# Mutating a nanobody against Gar1

The target is the H/ACA RNA-protein complex component Gar1 from Methanococcaceae.

Target sequence: MGVIILKKVKLLHRTPKGKLIGITSVQPQINSFVFFKDGKKKIGKIYDIFGPANKPYVKIIPLNDSTAESALKSQEAYISNEDKKRRNKRDSGKRFGKK

Starting nanobody, numbered sequentially: QVQLQESGGGLVQAGGSLTLSCAVSGLISSVQAVGWFRQAPGKEREFVAAITLVVGFAYYTDSVKGRFTISRDNAKNTVFLQMNSLKPEDTAVYYCAAIQGDNDEIVIRPNGFGYWGQGTQVTVSS

This is the structural model for those sequences.
Amino acid sequence: MGVIILKKVKLLHRTPKGKLIGITSVQPQINSFVFFKDGKKKIGKIYDIFGPANKPYVKIIPLNDSTAESALKSQEAYISNEDKKRRNKRDSGKRFGKK
Amino acid sequence: QVQLQESGGGLVQAGGSLTLSCAVSGLISSVQAVGWFRQAPGKEREFVAAITLVVGFAYYTDSVKGRFTISRDNAKNTVFLQMNSLKPEDTAVYYCAAIQGDNDEIVIRPNGFGYWGQGTQVTVSS
């Protein structure tokens, strides 16, 4: 197994175009998936990162509006990163626990 | 510190099922993840599955995907490994192990498990 990294993000609000804004204490990667606390349901993926390096803001493309609203209600989510150095390799089946 | 105790091992026929339990005690609030490893005679210990306790993310080695399920019961501080469709190749001593840390960043890697149980034997007969 490779190295698995999960980073906590606090969800703050939505943008006018429907993306989620969150804040984290650990720098995530663009295109990482964001999950609900249960670890099974996806919220969306990291689209952009901005702000201070030690407290970055993240802009998230949610799966849909209903998911985005549910995510804001839960307030906490988790960003999953792939730690392997093969990011240029095709990854047609990136999944967490197949659940 | 953190203490781990496995139970539920035994002898089972190929194709059968078995549930292992890992009871976690001590400084439980600091435990980020619990995993299962196994060691067959003459082989190196290998990763089987892990679950994050606060978040519930589960990860599996390829050879057990679709057959094994890791789960948790945080009220009982127990992690389970449900093993279905068992094969003779699954015969091993199974260990539970824990990663300690805070929950802002959870890092799961094989050499990051710092607390270990004593192991429980699983034997799958053909």
């Amino acid at each position: 197994m490779g190295v698995i990294i999960l980073k906590k993000v606090k969800l703050l609000h939505r943008t006018p175009k429907g993306k989620l804004i969150g804040i984290t204490s650990v720098q995530p990667q663009i295109n990482s998936f964001v999950f609900f606390k249960d670890g099974k349901k996806k919220i969306g993926k990291i689209y952009d990162i901005f702000g201070p390096a030690n407290k970055p803001y993240v802009k998230i493309i949610p799966l849909n509006d209903s998911t985005a609203e549910s995510a804001l209600k839960s307030q906490e989510a988790y960003i999953s990163n792939e730690d392997k150095k093969r990011r240029n390799k095709r990854d047609s089946g990136k999944r967490f626990g197949k659940k | 510190q953190v203490q781990l105790q496995e139970s539920g091992g035994g002898l089972v026929q190929a194709g059968g099922s078995l549930t292992l339990s890992c009871a976690v005690s001590g400084l439980i609030s600091s435990v980020q993840a619990v995993g299962w490893f196994r060691q067959a005679p003459g082989k190196e210990r290998e990763f089987v599955a892990a679950i994050t306790l606060v978040v519930g993310f589960a990860y599996y080695t390829d050879s057990v995907k679709g057959r094994f399920t890791i789960s948790r019961d945080n009220a009982k501080n127990t992690v389970f490994l449900q093993m279905n469709s068992l094969k003779p190749e699954d015969t091993a001593v199974y260990y539970c192990a824990a990663i300690q840390g805070d929950n802002d960043e959870i890092v799961i890697r094989p050499n990051g498990f710092g607390y270990w149980g004593q192991g429980t034997q699983v034997t799958v007969s053909s």

All structures and binding outcomes here are computed predictions, not laboratory measurements.

## Mutant 1

What do N103L and I106R, both in the nanobody's CDR3, do to the starting design?

Result: They are predicted to diminish binding sharply, and no reliable pose emerges. Asn103 originally grazes the target's Lys8 and Tyr78, while Ile106 packs against target Leu6 and hydrogen-bonds to it, backbone to backbone. A charge may suit that greasy spot poorly, though either mutation could be responsible. The starting sequence remains the working design, the best so far, on which each mutant is built.

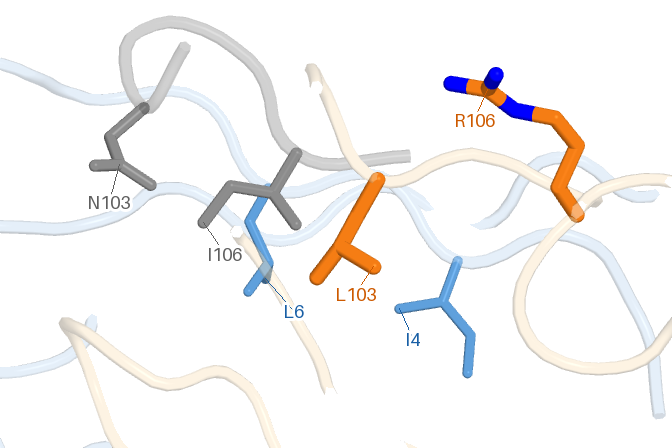
I106R and N103L laid onto the earlier pose near target Ile4 and Leu6, with old side chains gray, new ones orange and target residues blue. Here and below, any dashes link polar atoms that lie close in one sampled model; a bond that most other predictions lack is treated as absent in the text.

## Mutant 2

How does F57M fare in CDR2?

Result: It is predicted to be tolerated, without gain, and is not kept. Phe57 rests on the target's Leu6, Phe35, Gly39 and Tyr78. Methionine retains only Leu6 and Gly39, so a flexible hydrophobic chain apparently suffices here.

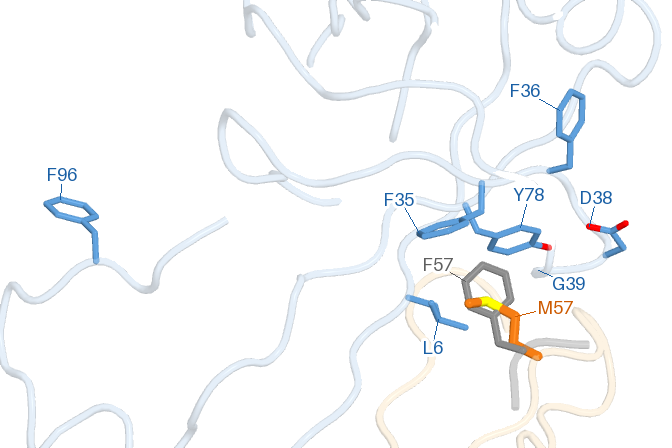
F57M beside target Leu6, Phe35, Gly39 and Tyr78.

## Mutant 3

What follows from D104P and I106L in CDR3?

Result: The modelled interaction gets much weaker, with no dependable pose. Asp104 normally makes a salt bridge and a backbone hydrogen bond with target Lys8. Proline removes the charge and constrains the backbone, while leucine lacks the beta-branching that favors an extended strand. Either might disturb CDR3's pairing with the target.

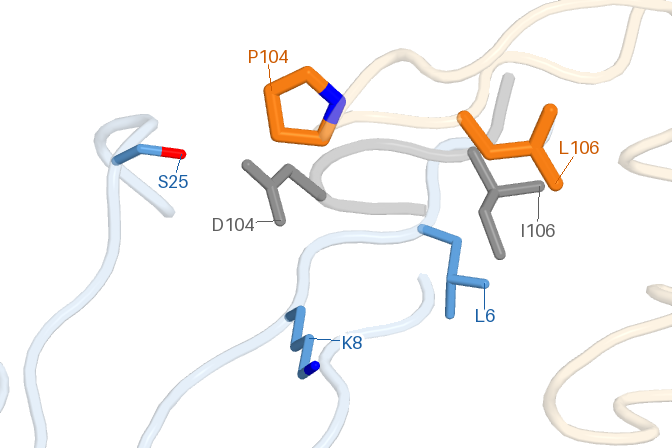
D104P and I106L near target Leu6, Lys8 and Ser25.

## Mutant 4

What about F57Q in CDR2 with N103V in CDR3?

Result: The pair is predicted to destabilize the complex severely, leaving its arrangement uncertain. Polar glutamine may cover the target's Leu6 and Phe35 poorly, but the loss of Asn103 could matter as much.

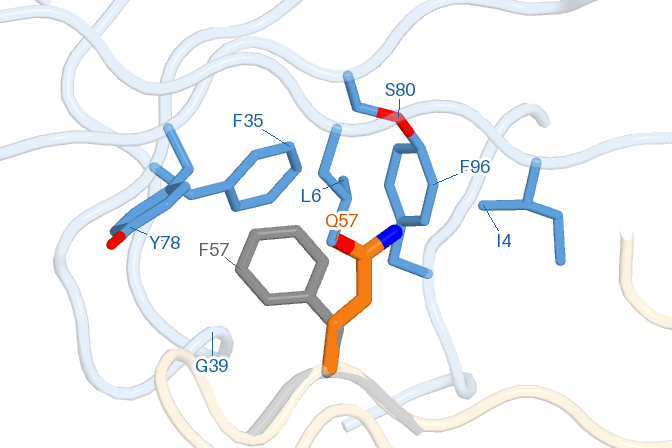
F57Q laid onto the earlier pose by target Leu6, Phe35 and Tyr78.

## Mutant 5

How does CDR2 respond to V55Q?

Result: Binding is predicted to weaken, and the pose becomes unreliable. Val55 sits against the target's Lys37 and Tyr78, where a longer, polar side chain may not fit.

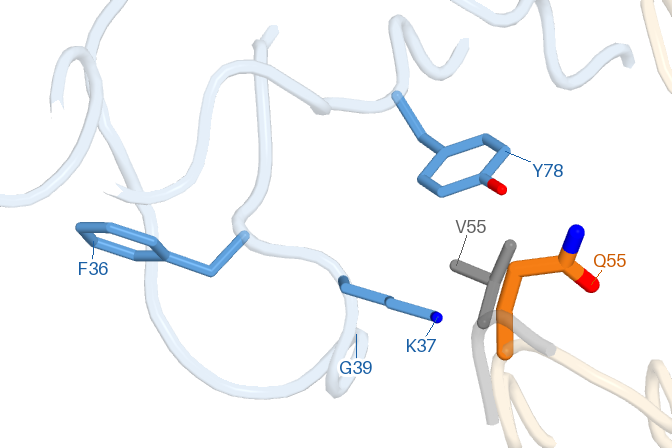
V55Q near target Lys37 and Tyr78.

## Mutant 6

What does N103Y do alone in CDR3?

Result: It is predicted to be highly damaging, with no trustworthy pose. Asn103's faint target contacts do not explain this. Mutants 1 and 4 also lose it, so its small polar side chain may help shape the loop.

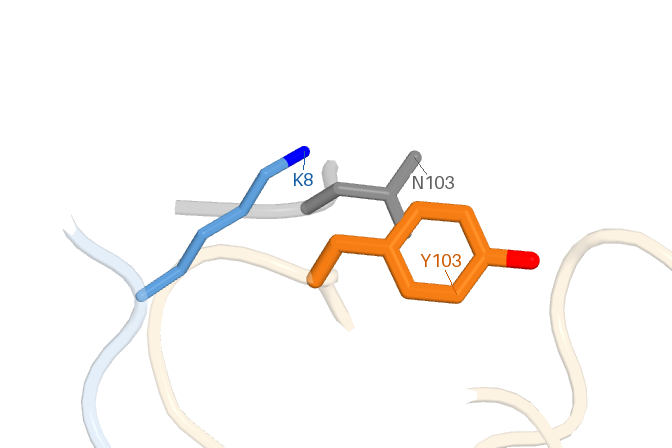
N103Y near target Lys8.

## Mutant 7

What is the effect of I108M, further along CDR3?

Result: The mutation is predicted to diminish binding. The backbone hydrogen bond to target Ile4 survives, but side-chain packing shifts from target Met1 to Ile4. Branched isoleucine probably fits the target's N-terminus better.

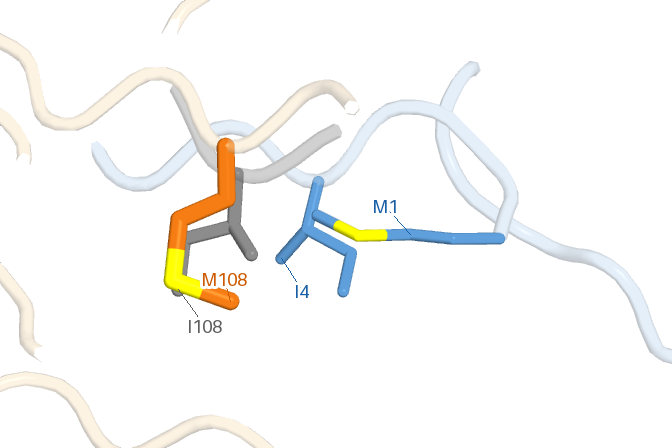
I108M beside target Met1 and Ile4.

## Mutant 8

What does A58T bring to CDR2?

Result: Predicted binding is essentially unchanged, and the working design stays. Neither alanine nor threonine touches the target consistently, which may explain the indifference.

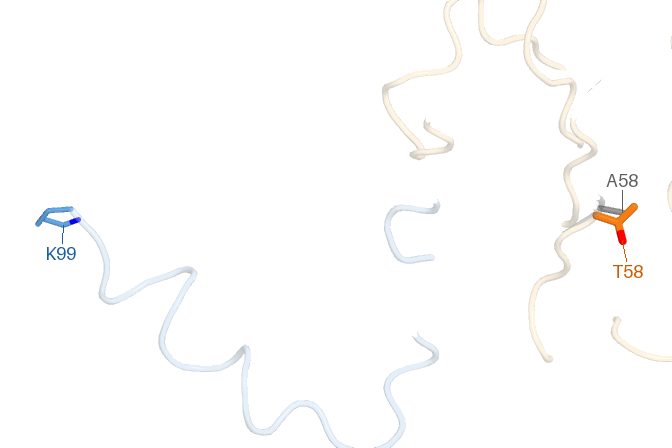
A58T with target Lys99.

## Mutant 9

How do V55R and F57L fare together in CDR2?

Result: They are predicted to weaken binding greatly, and the model cannot place the nanobody with confidence. Arginine brings bulk and positive charge toward target Lys37, while leucine removes the ring that lay on target Phe35 and Tyr78. Their effects cannot be separated.

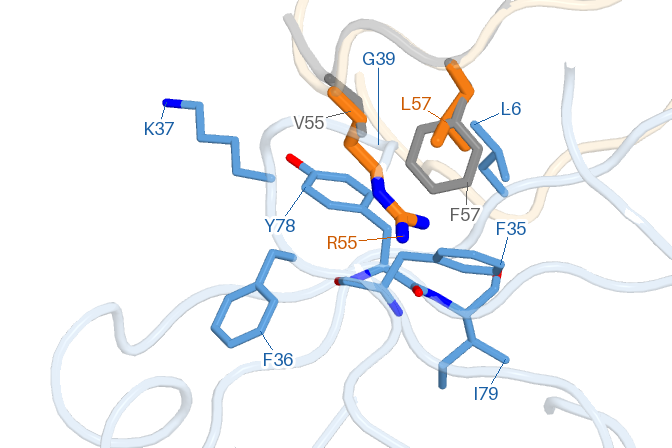
V55R and F57L laid onto the earlier pose near target Phe35, Lys37 and Tyr78.

## Mutant 10

What happens with T52V in CDR2 and D104N in CDR3?

Result: The pair is predicted to be advantageous and becomes the working design. Val52 packs on target Leu6, which threonine only brushed, plausibly because a methyl replaces a hydroxyl. Asn104 gives up the salt bridge to target Lys8 but keeps the backbone bond, so that charge appears dispensable. The nanobody's Phe57 also trades target Phe35 for Asp38. Neither mutation can take sole credit.

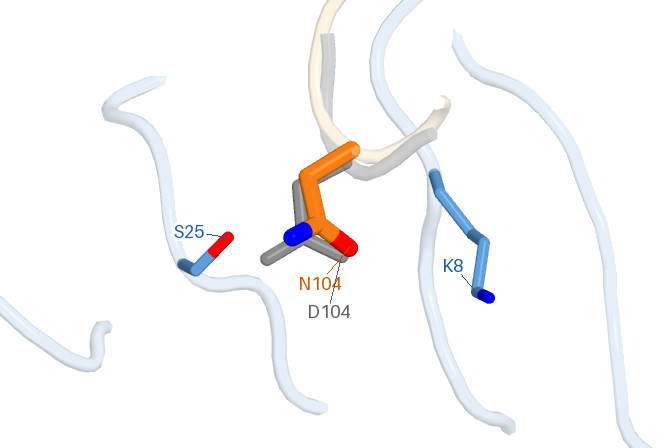
D104N near target Lys8 and Ser25.

## Mutant 11

What comes of Q32V in CDR1 and P110N in CDR3?

Result: Together they are predicted to boost binding, and both are carried forward. Position 32 has no lasting target contact before or after, and Asn110 touches target Met1 as proline did. The contacts leave this gain unexplained.

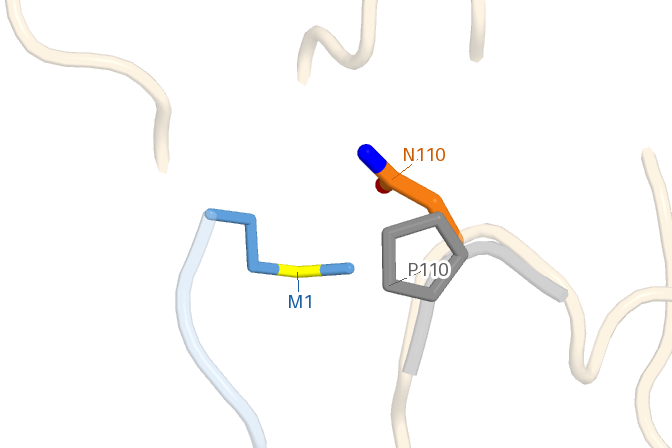
P110N beside target Met1.

## Mutant 12

How does V55A play out in CDR2?

Result: The modelled interaction gets much stronger, making this the working design. Alanine still packs on the target's Lys37 and Tyr78, and neighboring Gly56 gains a backbone hydrogen bond to Lys37. The smaller side chain probably lets the loop settle closer, outweighing the lost contacts of Val52 with target Leu6 and Phe57 with target Asp38.

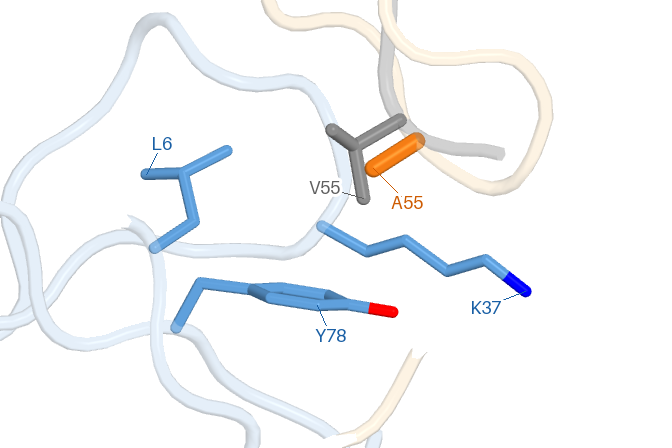
V55A among target Leu6, Lys37 and Tyr78.

## Mutant 13

What if F57M in CDR2 is combined with N110L in CDR3?

Result: A large drop in binding is predicted. Leu110 packs more fully than asparagine on target Met1, but Met57 swaps target Phe35 for Asp38, and Gly56 loses its bond to target Lys37. Methionine was tolerated in mutant 2, so either it suits the altered loop less well or leucine carries the cost.

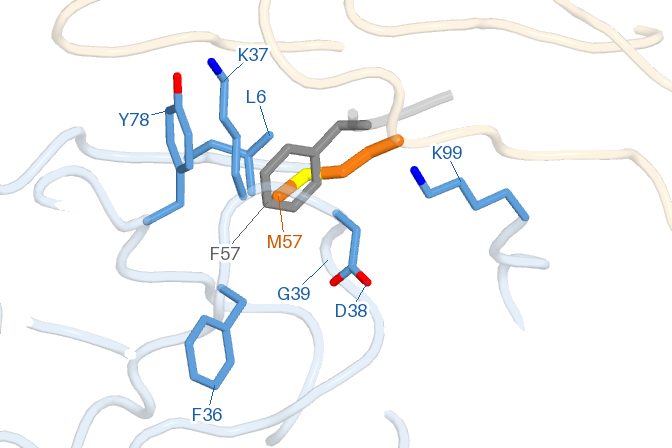
F57M near target Leu6, Asp38, Gly39 and Tyr78.

## Mutant 14

How do A55V in CDR2 and N110D in CDR3 compare with the working design?

Result: They are predicted to destabilize the complex markedly. Valine's return reverses the contact changes of mutant 12, removing the bond from Gly56 to target Lys37, which likely explains much of the loss. Asp110 packs on target Met1, and its own effect is unknown.

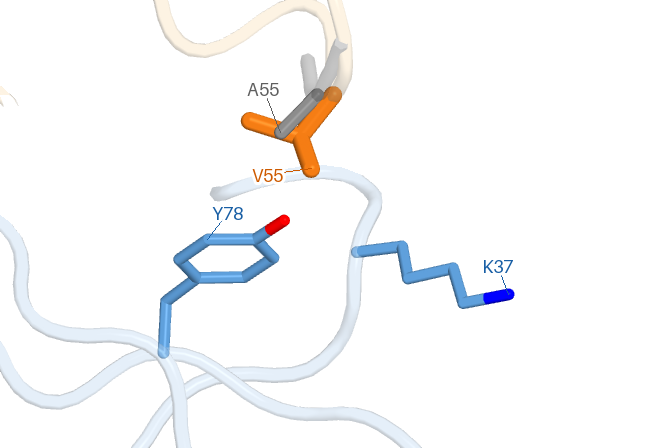
A55V against target Lys37 and Tyr78.

## Mutant 15

What do the adjacent CDR2 mutations G56V and F57S do?

Result: Predicted binding weakens substantially. Val56 merely skims the target's Lys37 and Asp38, without glycine's backbone bond, and Ala55 loses its packing on Lys37. Ser57 hydrogen-bonds to the Lys37 backbone and Val52 regains target Leu6, but these seem poor compensation for losing glycine's flexibility and phenylalanine's broad packing.

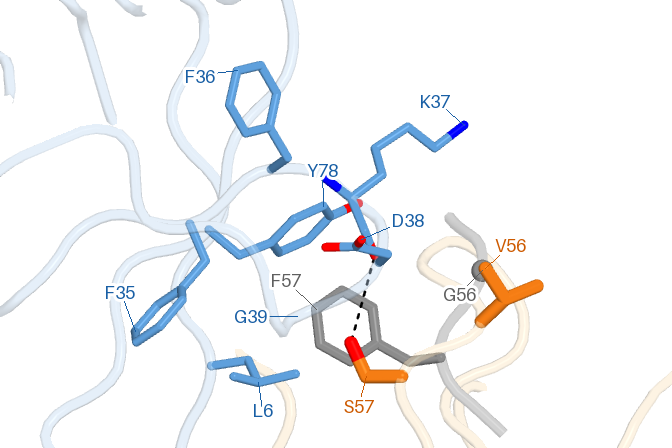
G56V and F57S near target Leu6, Lys37, Asp38 and Tyr78.

## Mutant 16

What results from N104P and R109N in CDR3?

Result: This pair is predicted to be very damaging. Yet Pro104 keeps the backbone bond to target Lys8, and Asn109 packs on target Val3 as arginine did. The contacts offer no explanation, though loop strain or the lost charge might.

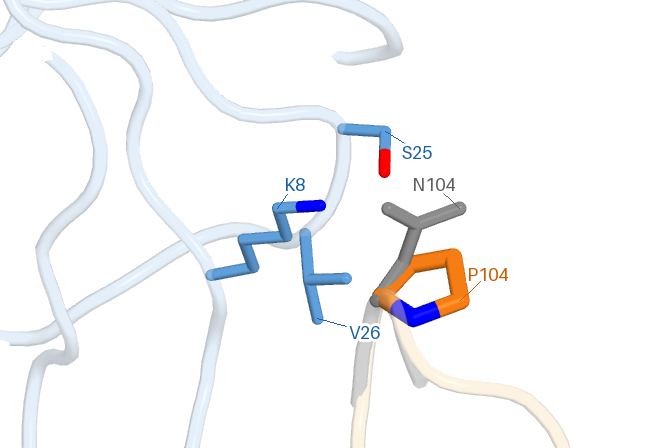
N104P near target Lys8, Ser25 and Val26.

## Mutant 17

How does the nanobody take F57K in CDR2 with F113P in CDR3?

Result: The modelled interaction gets far weaker, and no credible pose remains. Lysine brings a charge to the target's largely hydrophobic Leu6, Phe35 and Tyr78 patch. Phe113 hardly reaches target Met1, but proline there could distort CDR3.

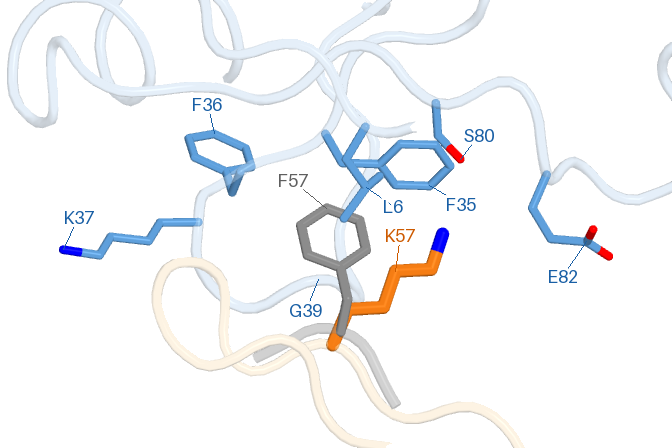
F57K laid onto the earlier pose near target Leu6, Phe35 and Lys37.

## Mutant 18

What is the outcome of A55Y in CDR2 and I106W in CDR3?

Result: They are predicted to diminish binding drastically, without a well-defined pose. Tyrosine may crowd the target's Lys37 and Tyr78, and tryptophan may disrupt backbone pairing with target Leu6. Either could suffice.

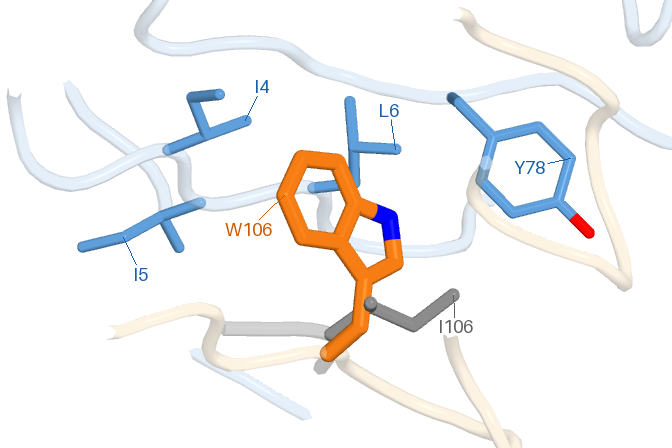
I106W laid onto the earlier pose by target Ile4, Leu6 and Tyr78.

## What Gar1 wants from a binder

The best design is mutant 12, carrying Q32V, T52V, V55A, D104N and P110N. It is predicted to bind far more strongly than the start, with a confidently modelled interface.

Final sequence: QVQLQESGGGLVQAGGSLTLSCAVSGLISSVVAVGWFRQAPGKEREFVAAIVLVAGFAYYTDSVKGRFTISRDNAKNTVFLQMNSLKPEDTAVYYCAAIQGDNNEIVIRNNGFGYWGQGTQVTVSS

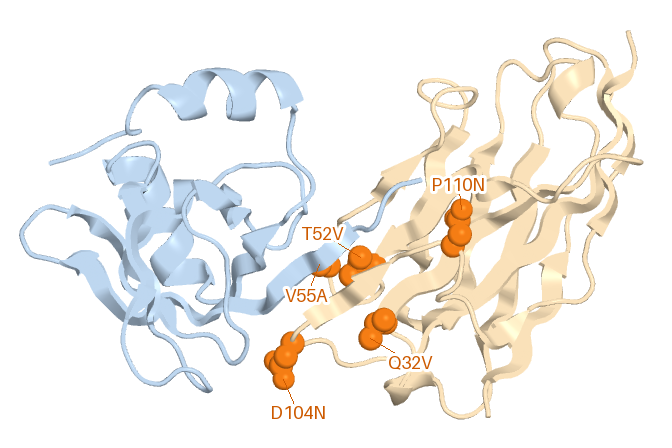
The final complex, with the target pale blue, the nanobody pale orange and mutated side chains as orange spheres.

The predictions favor a CDR3 that runs along the target's N-terminal strand, with Asn104, Ile106 and Ile108 making backbone hydrogen bonds to target Lys8, Leu6 and Ile4. Isoleucine is preferred to methionine at 108, and Asn103 is worth keeping despite its scant contact. Around this pairing, the nanobody's Phe47 packs on target Met1, Tyr59 on Ile4 and Glu82, Glu105 on Lys7 and Val26, and Arg109 on Val3.

In CDR2, the predictions favor small alanine at 55, glycine at 56 bonding to the target's Lys37 backbone, and a large hydrophobic residue at 57, with phenylalanine the safest, covering target Leu6, Phe35, Gly39 and Tyr78.

They disfavor larger side chains at 55 and tyrosine at 103. Polar or charged residues at 57, proline at 104 and replacements for Ile106 also look risky, although these appear only alongside other mutations.